On the DNA base-flipping protein YbcN from Gammaproteobacteria, the nanobody described here covers a mostly helical surface. Tryptophans and aliphatic side chains give this patch a hydrophobic character, while an arginine and a nearby loop lysine add positive charge. The structures and all effects on binding come from computation, so they are plausible estimates rather than measurements.

Target sequence: FRMVLKPWREKRSLSQNALSHMWYSEISEYLISRGKTFATPAWVKDALKHTYLGYETKDLVDVVTGDITTIQSLRHTSDLDTGEMYVFLCKVEAWAMNIGCHLTIPQSSEFQQLRDKQEA

Starting nanobody: EVQLVESGGGVVQPGGSLRLSCAASGFTDDDDIMYWYRQAAGIERELIASITDDGTTDYADSVKGRFTISRDNSENTMYLQMNSLRAEDTGLYYCVKLLISPRPTPYFDLVWGQGTLVTVSS

Co-folded model of the target and the binder:
């Protein structure tokens, strides 16, 4: 057993949401370096949501009249449970690999921890 | 709808050359990046080269100095010139196009061709 001269510290786990924003920035840099100057991180986020998350149909009910209005609303990542967010990030990672964009996955991230559990 | 058709594959001796073509059909105003992939039997697909519409290229280390990607935007055609071919270059070669739509609704679409076979054998 080796001697450790300083105590290790618990690392704060990088949430799936935080990781997704790091990936939007990395994908933005990849695309901008290839001349796609419109591809800001915000643009990338919207494009990936349209591509892999899609829209959902919502019924809005007027609580006074009972009238129902049906709308199309782009799904929000904040509405995803942990498993749904994991699937979304897997799709993003696979897509990025297919175009040669190498995304950073910190070992301490929630995404990596979930992947380790699913693949074990 | 965009479709990609590869051609130019065949059998060649080690040290030889081949030129692959990828013809894109279907019209879109979308931006793009185009790629060549290859897949040998029993191995995952390998991204070997990319080219943007302004001509910026990138290559996998395994093909640098031997392969050259190019495109002719007026003919909607991409090329892969393969020189100094080796047995390990044997495989199916795929043309891939990333469509990038900035407006009105931002989206990505990744389109694959059916592949053209390259066999390098003595």
């Amino acid at each position: 057993f080796r001697m450790v001269l300083k105590p290790w510290r618990e690392k704060r786990s990088l949430s799936q949401n935080a990781l997704s924003h790091m990936w939007y920035s990395e994908i933005s840099e990849y695309l901008i370096s290839r001349g796609k100057t419109f591809a800001t991180p915000a643009w990338v986020k919207d494009a990936l949501k349209h591509t892999y998350l899609g829209y959902e149909t919502k019924d809005l009910v007027d609580v006074v009249t009972g009238d129902i209005t049906t709308i199309q609303s782009l799904r929000h990542t904040s509405d995803l449970d942990t498993g749904e967010m994991y699937v979304f990030l897997c799709k993003v990672e696979a897509w990025a690999m297919n175009i040669g964009c190498h995304l950073t996955i910190p070992q301490s991230s929630e995404f990596q921890q979930l992947r380790d559990k699913q693949e074990a | 709808e965009v479709q990609l058709v590869e051609s130019g594959g065949g059998v060649v001796q080690p040290g030889g050359s081949l030129r692959l073509s990828c013809a894109a059909s279907g019209f879109t105003d979308d931006d793009d990046i185009m790629y060549w992939y290859r897949q040998a039997a029993g191995i995952e697909r390998e991204l070997i080269a990319s080219i943007t519409d302004d001509g910026t290229t990138d290559y996998a280390d395994s093909v640098k100095g031997r392969f050259t990607i190019s495109r002719d935007n007026s003919e909607n055609t991409m090329y892969l010139q393969m020189n100094s071919l080796r047995a390990e270059d044997t495989g199916l070669y795929y043309c891939v196009k990333l469509l990038i739509s900035p407006r009105p609704t931002p989206y990505f679409d990744l389109v694959w061709g059916q592949g053209t076979l390259v066999t390098v054998s003595s």

Residues are numbered sequentially along each chain, not by an antibody scheme. Each variant is compared with its parent, the best design up to that point.

## Ile33→Asp and Thr52→Asp

The binder's Ile33 in CDR1 and Thr52 in CDR2 both rest against the target's Arg34. With aspartate at both positions, predicted affinity falls sharply, and no reliable binding pose emerges. Acids beside an arginine look attractive, but this part of the binder is already rich in aspartate, so more may cause repulsion while sacrificing packing. Either mutation could be responsible.

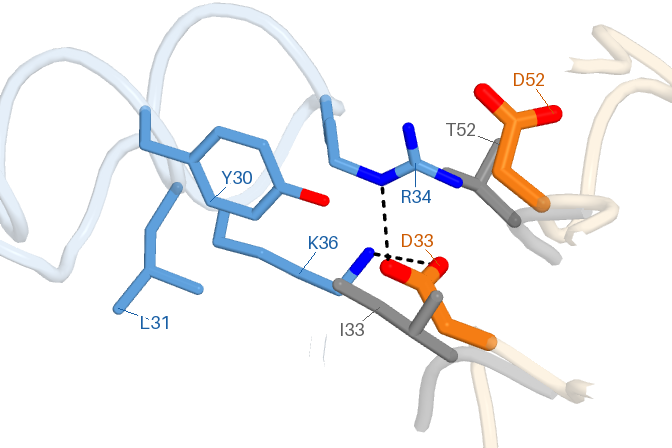
Ile33→Asp and Thr52→Asp, with old side chains in gray, new ones in orange and the target's Tyr30, Leu31, Arg34 and Lys36 in blue. Here and below, any dashes link polar atoms that lie close in one sampled model; some don't hold up in repeat predictions, and the text doesn't count them.

## Thr52→Leu and Ser101→Arg

Here Thr52, next to the target's Arg34, becomes leucine, and CDR3's Ser101, which grazes the target's Trp43, becomes arginine. Predicted affinity is essentially unchanged, and the parent stays. Each new residue keeps its predecessor's contact, which may explain the tie, although the binder's Trp112 also comes to lie against the target's Asn98.

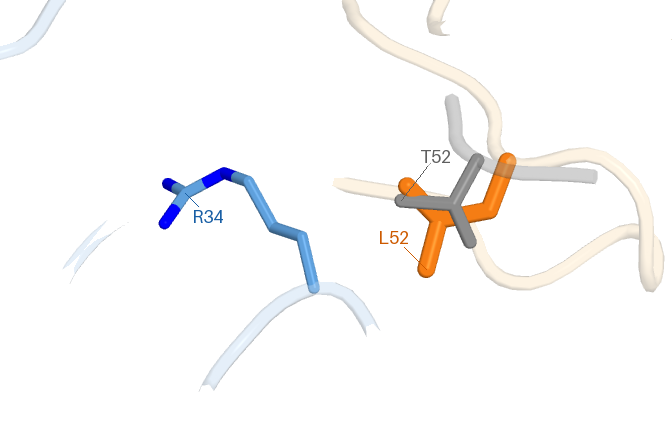
Thr52→Leu beside the target's Arg34.

## Asp32→Phe

Asp32 in CDR1 makes a backbone hydrogen bond to the target's Lys36. The phenylalanine variant is expected to be a much weaker binder, and it cannot be placed on the target with confidence. Even a backbone contact can depend on the side chain, and aspartate may support the loop's shape or suit the positive charge nearby.

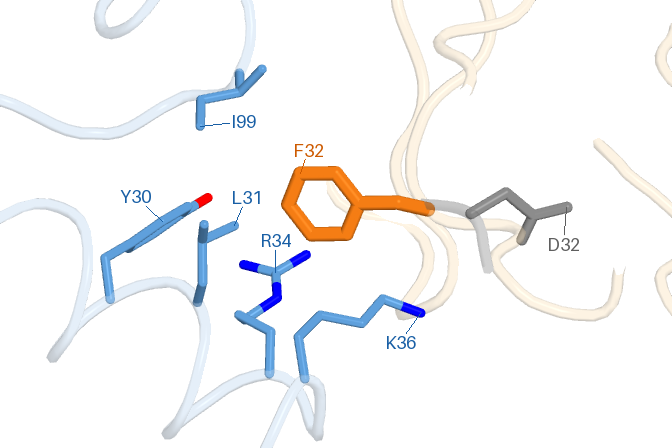
Asp32→Phe with the target's Tyr30, Leu31, Arg34, Lys36 and Ile99.

## Tyr107→Arg

Tyr107 in CDR3 only brushes the target's Trp43, Ala47 and Thr51. When arginine replaces it, predicted affinity rises, and this variant becomes the parent.

Arginine touches the same residues just as lightly. Elsewhere, the binder's Ile33 gains contact with the target's Lys36, and the binder's Trp112 with the target's Asn98. The local contacts do not explain the gain, though a flexible, charged side chain may suit a loosely packed position better than an aromatic ring.

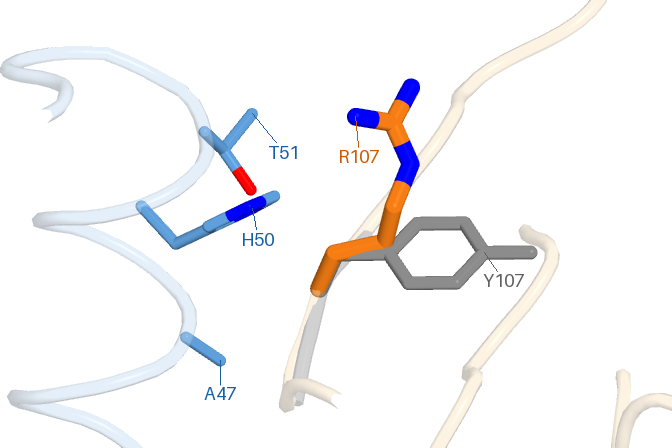
Tyr107→Arg near the target's Ala47, His50 and Thr51.

## Ile33→Leu

The binder's Ile33 now lies against both Arg34 and Lys36 of the target. Swapping it for leucine has a neutral predicted effect, so isoleucine is retained. Leucine keeps both contacts, and the binder's Pro102 picks up a backbone hydrogen bond to the target's Trp43. Either aliphatic shape seems able to cover the hydrocarbon stems of the basic side chains.

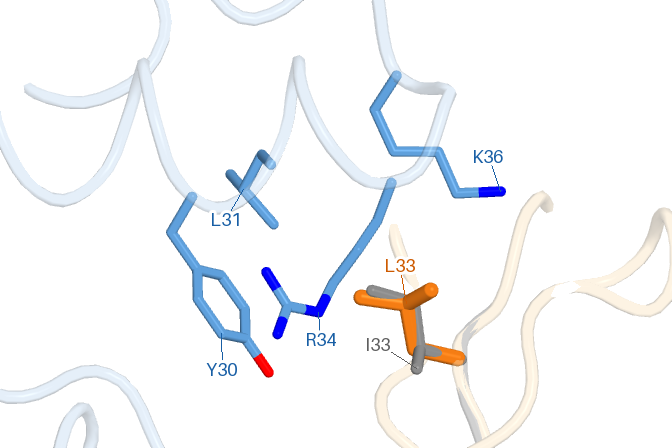
Ile33→Leu with the target's Tyr30, Leu31, Arg34 and Lys36.

## Leu98→Phe

Leu98 in CDR3 nestles against the target's Trp95 and Ile99. With phenylalanine here, the modelled interface deteriorates badly. The ring keeps those partners and also reaches the target's Leu31, so the contacts alone do not account for the loss. The space may fit leucine but be too tight for a larger, rigid group.

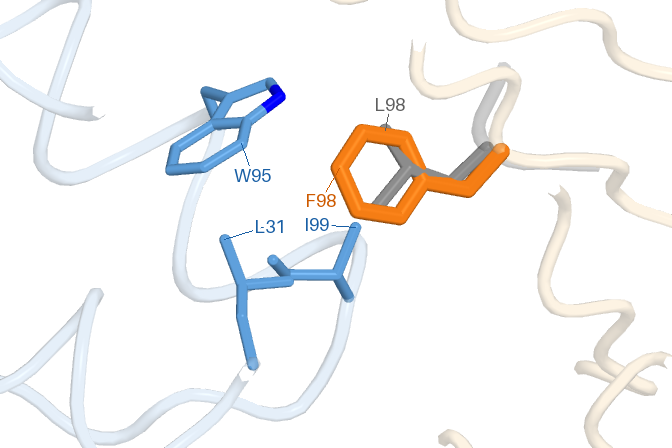
Leu98→Phe among the target's Leu31, Trp95 and Ile99.

## Phe108→Ile

The binder's Phe108 sits among the target's Leu31, Trp43, Ala47, Leu48 and Trp95, and makes a backbone hydrogen bond to its Thr51. Predicted affinity is lower with isoleucine.

The hydrogen bond survives, but the shorter side chain no longer reaches Leu31 or Leu48, suggesting an underfilled hydrophobic pocket. Elsewhere, the binder's Leu110 gains contact with the target's Ile99, while the binder's Ile33 parts from the target's Lys36 and the binder's Asp58 loses its salt bridge to the target's Arg34.

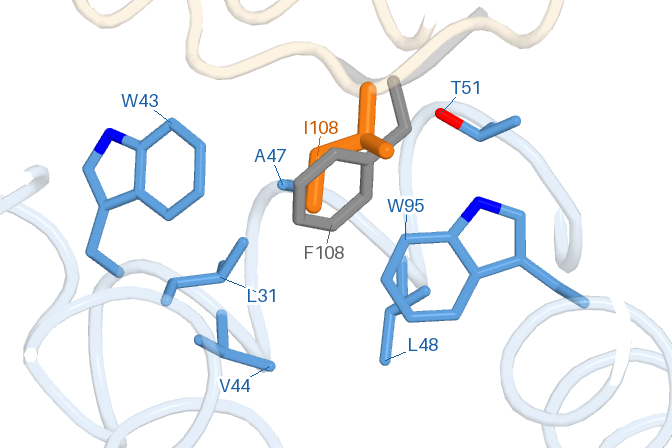
Phe108→Ile amid the target's Leu31, Trp43, Val44, Ala47, Leu48, Thr51 and Trp95.

## Pro106→Asn

Pro106 in CDR3 lies along a target helix, touching Trp43, Asp46 and Ala47. The predicted effect of asparagine is negative. It stays against the target's Trp43 and Ala47, hydrogen bonds to that tryptophan and adds a backbone hydrogen bond to the target's His50, but loses touch with Asp46. The new polar bonds probably cannot make up for proline's rigidity and close fit.

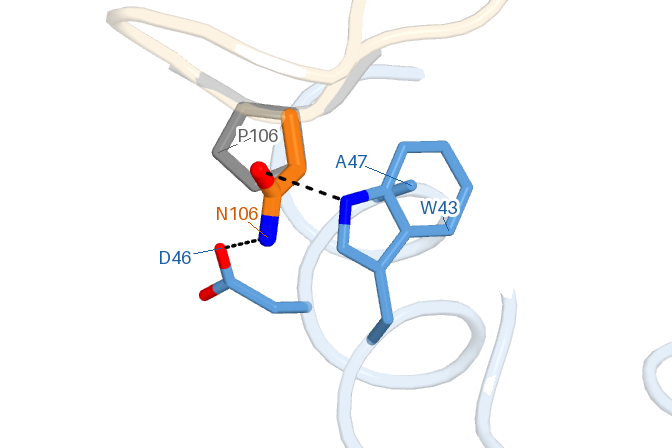
Pro106→Asn alongside the target's Trp43, Asp46 and Ala47.

## Leu110→Tyr

Leu110 in CDR3 leans on the target's Asn98. Tyrosine at this position gives a far lower predicted affinity, and the parent is kept. With no trustworthy pose to inspect, the cause is uncertain, but the longer aromatic side chain may crowd the target helix.

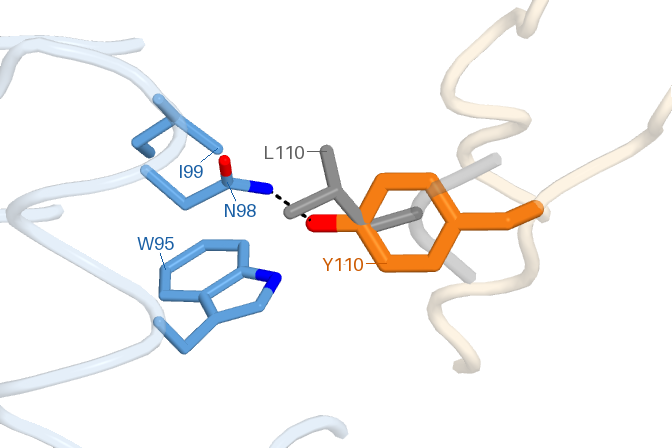
Leu110→Tyr near the target's Trp95, Asn98 and Ile99.

## Thr105→Pro

The binder's Thr105 rests on the target's His50. On changing it to proline, the modelled interface improves, and the mutation joins Arg107 in the parent.

Proline keeps the histidine contact, and the binder's Pro102 gains a backbone hydrogen bond to the target's Trp43. That bond also appears with Ile33→Leu, without benefit, so it is unlikely to be the whole explanation. A proline next to Pro106 may stiffen CDR3 in a shape that fits the target.

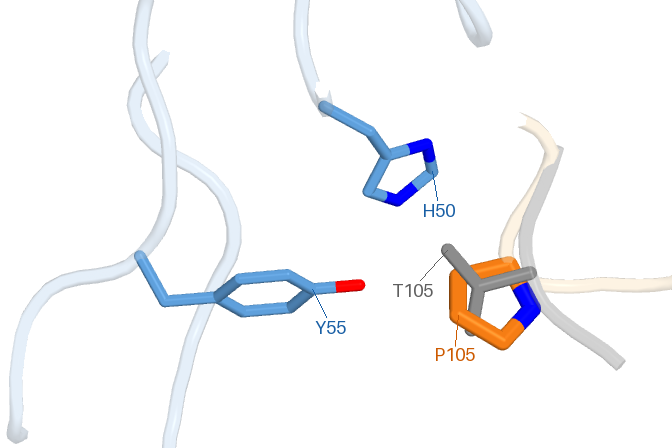
Thr105→Pro with the target's His50 and Tyr55.

## Asp32→Arg and Thr52→Leu

This variant replaces the binder's Asp32, with its backbone hydrogen bond to the target's Lys36, and the binder's Thr52, which touches the target's Arg34. Predicted affinity falls steeply.

Arg32 finds no lasting partner, and Leu52 now meets the target's Ile99. The binder's Tyr35 gains contact with the target's Asn98, but in the same loop Asp31 leaves the target's Phe38, and Ile33 leaves the target's Arg34 and Lys36. Since Leu52 is tolerated in an earlier pairing, the charge reversal is the likelier cause, though it is not tested alone.

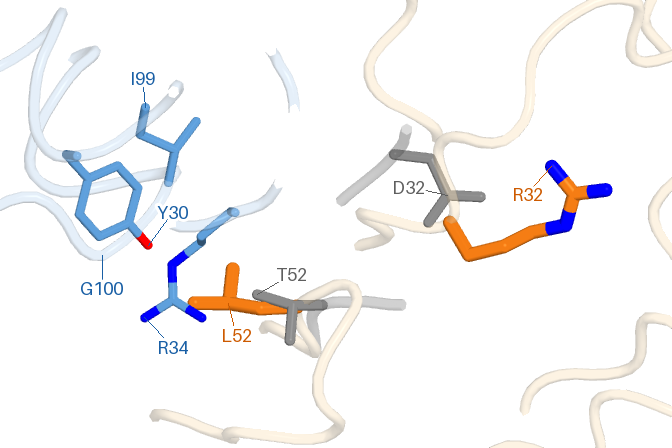
Asp32→Arg and Thr52→Leu, with the old binder laid onto the new pose, near the target's Tyr30, Arg34, Ile99 and Gly100.

## Pro104→Arg

Pro104 in CDR3 has no consistent contact with the target. The arginine variant is expected to be a weaker binder. Arginine makes no stable contact either, so the interface offers no direct explanation. Proline may help indirectly, by shaping the loop that presents its neighbours.

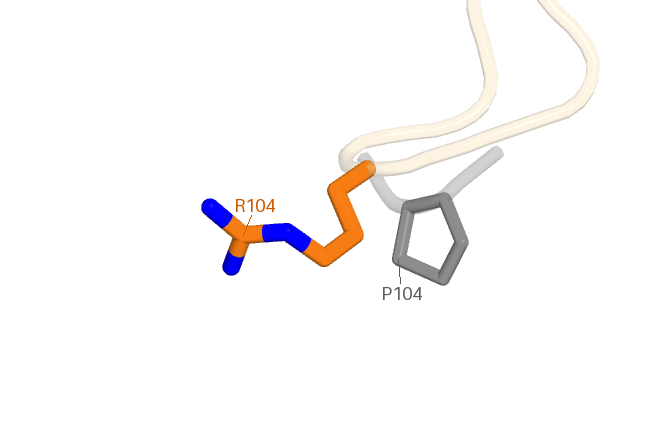
Pro104→Arg, with no target residue close enough to be drawn.

## Ser101→Tyr and Pro102→Ser

The binder's Ser101 skims the target's Trp43, while its neighbour Pro102 contacts the target's Phe38 and makes a backbone hydrogen bond to Trp43. With tyrosine and serine in their places, predicted affinity is higher, and both mutations are carried forward.

The contacts remain the same and leave the gain unexplained. Serine might let the backbone relax, or tyrosine might support the loop, but neither can be credited separately.

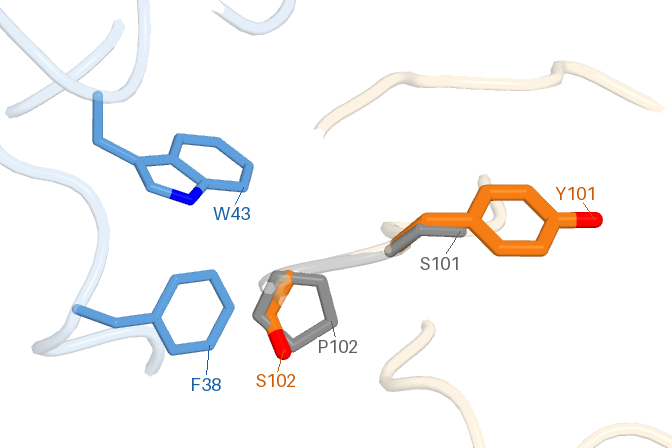
Ser101→Tyr and Pro102→Ser beside the target's Phe38 and Trp43.

## Arg107→Ile

In the parent, Arg107 makes only glancing contact with the target's Ala47, His50 and Thr51. Predicted affinity falls when it becomes isoleucine, even though the new side chain settles more closely against His50 and Thr51. Arginine thus outranks both tyrosine and isoleucine, which suggests that charge or flexibility matters more here than packing.

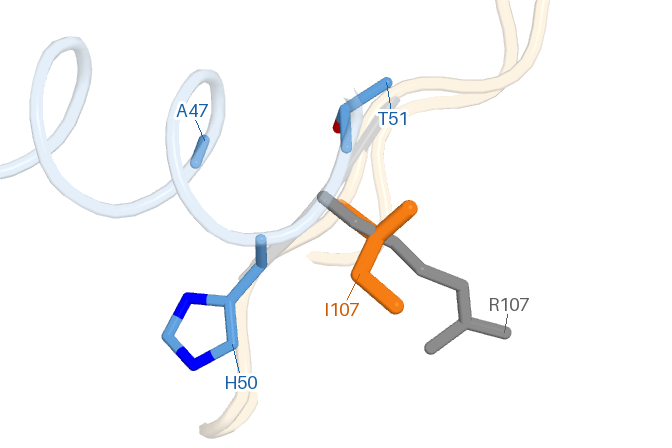
Arg107→Ile near the target's Ala47, His50 and Thr51.

## Asp31→Trp and Leu98→Trp

The binder's Asp31 touches the target's Lys36 and Phe38 and forms a salt bridge with the lysine, while the binder's Leu98 meets the target's Trp95 and Ile99. The predicted effect of tryptophan at both positions is strongly negative, and the parent stands.

Trp31 moves to the target's Leu31 and Ile99, and Trp98 keeps leucine's partners while hydrogen bonding to the target's Asn98. CDR1 rearranges its contacts: Asp32 trades its bond to the target's Lys36 for a salt bridge with Arg34, Ile33 shifts from the target's Arg34 to Ile99, and Tyr35 from the target's Tyr30 to Asn98. Added bulk probably displaces the binder, in keeping with Leu98→Phe, though either mutation may contribute.

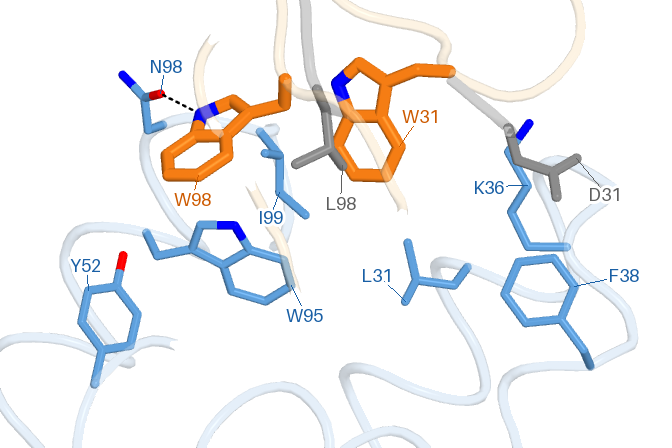
Asp31→Trp and Leu98→Trp with the target's Leu31, Lys36, Phe38, Tyr52, Trp95, Asn98 and Ile99.

## The best design and what YbcN favors

The best design carries Ser101→Tyr, Pro102→Ser, Thr105→Pro and Tyr107→Arg, all in CDR3. It is expected to be a much stronger binder than the starting nanobody, and its interface is predicted with confidence.

Its sequence: EVQLVESGGGVVQPGGSLRLSCAASGFTDDDDIMYWYRQAAGIERELIASITDDGTTDYADSVKGRFTISRDNSENTMYLQMNSLRAEDTGLYYCVKLLIYSRPPPRFDLVWGQGTLVTVSS

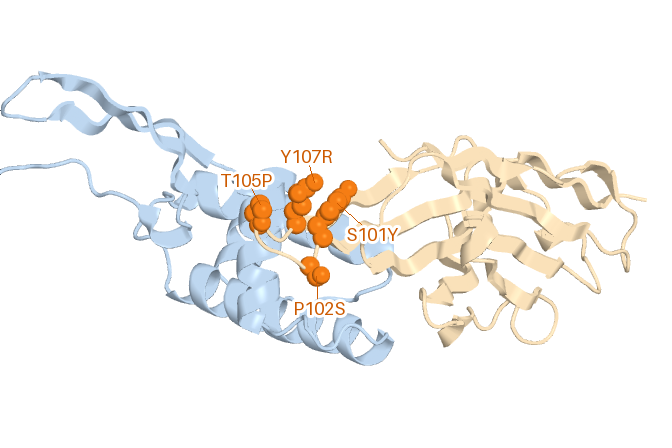
The whole final complex, with the target in pale blue, the binder in pale orange and side chains that differ from the start as orange spheres.

The predictions favor a CDR3 whose hydrophobic side chains match the space available. That means phenylalanine at binder position 108, reaching among the target's Leu31, Trp43, Leu48 and Trp95, and leucines at 98 and 110 against the target helix bearing Trp95, Asn98 and Ile99. Around these, they favor prolines at binder positions 104 to 106, arginine at 107, and the pairing of Tyr101 with Ser102.

Facing the target's Arg34 and Lys36, the preferred binder keeps aspartates at 31 and 32 and isoleucine or leucine at 33. Its Asp53 and Asp58 add salt bridges, although no variant tests them. The changes to avoid, by these predictions, are aromatic residues at binder positions 98 and 110, a smaller side chain at 108, a bulky or positive one at 32, and extra acids at 33 and 52 together.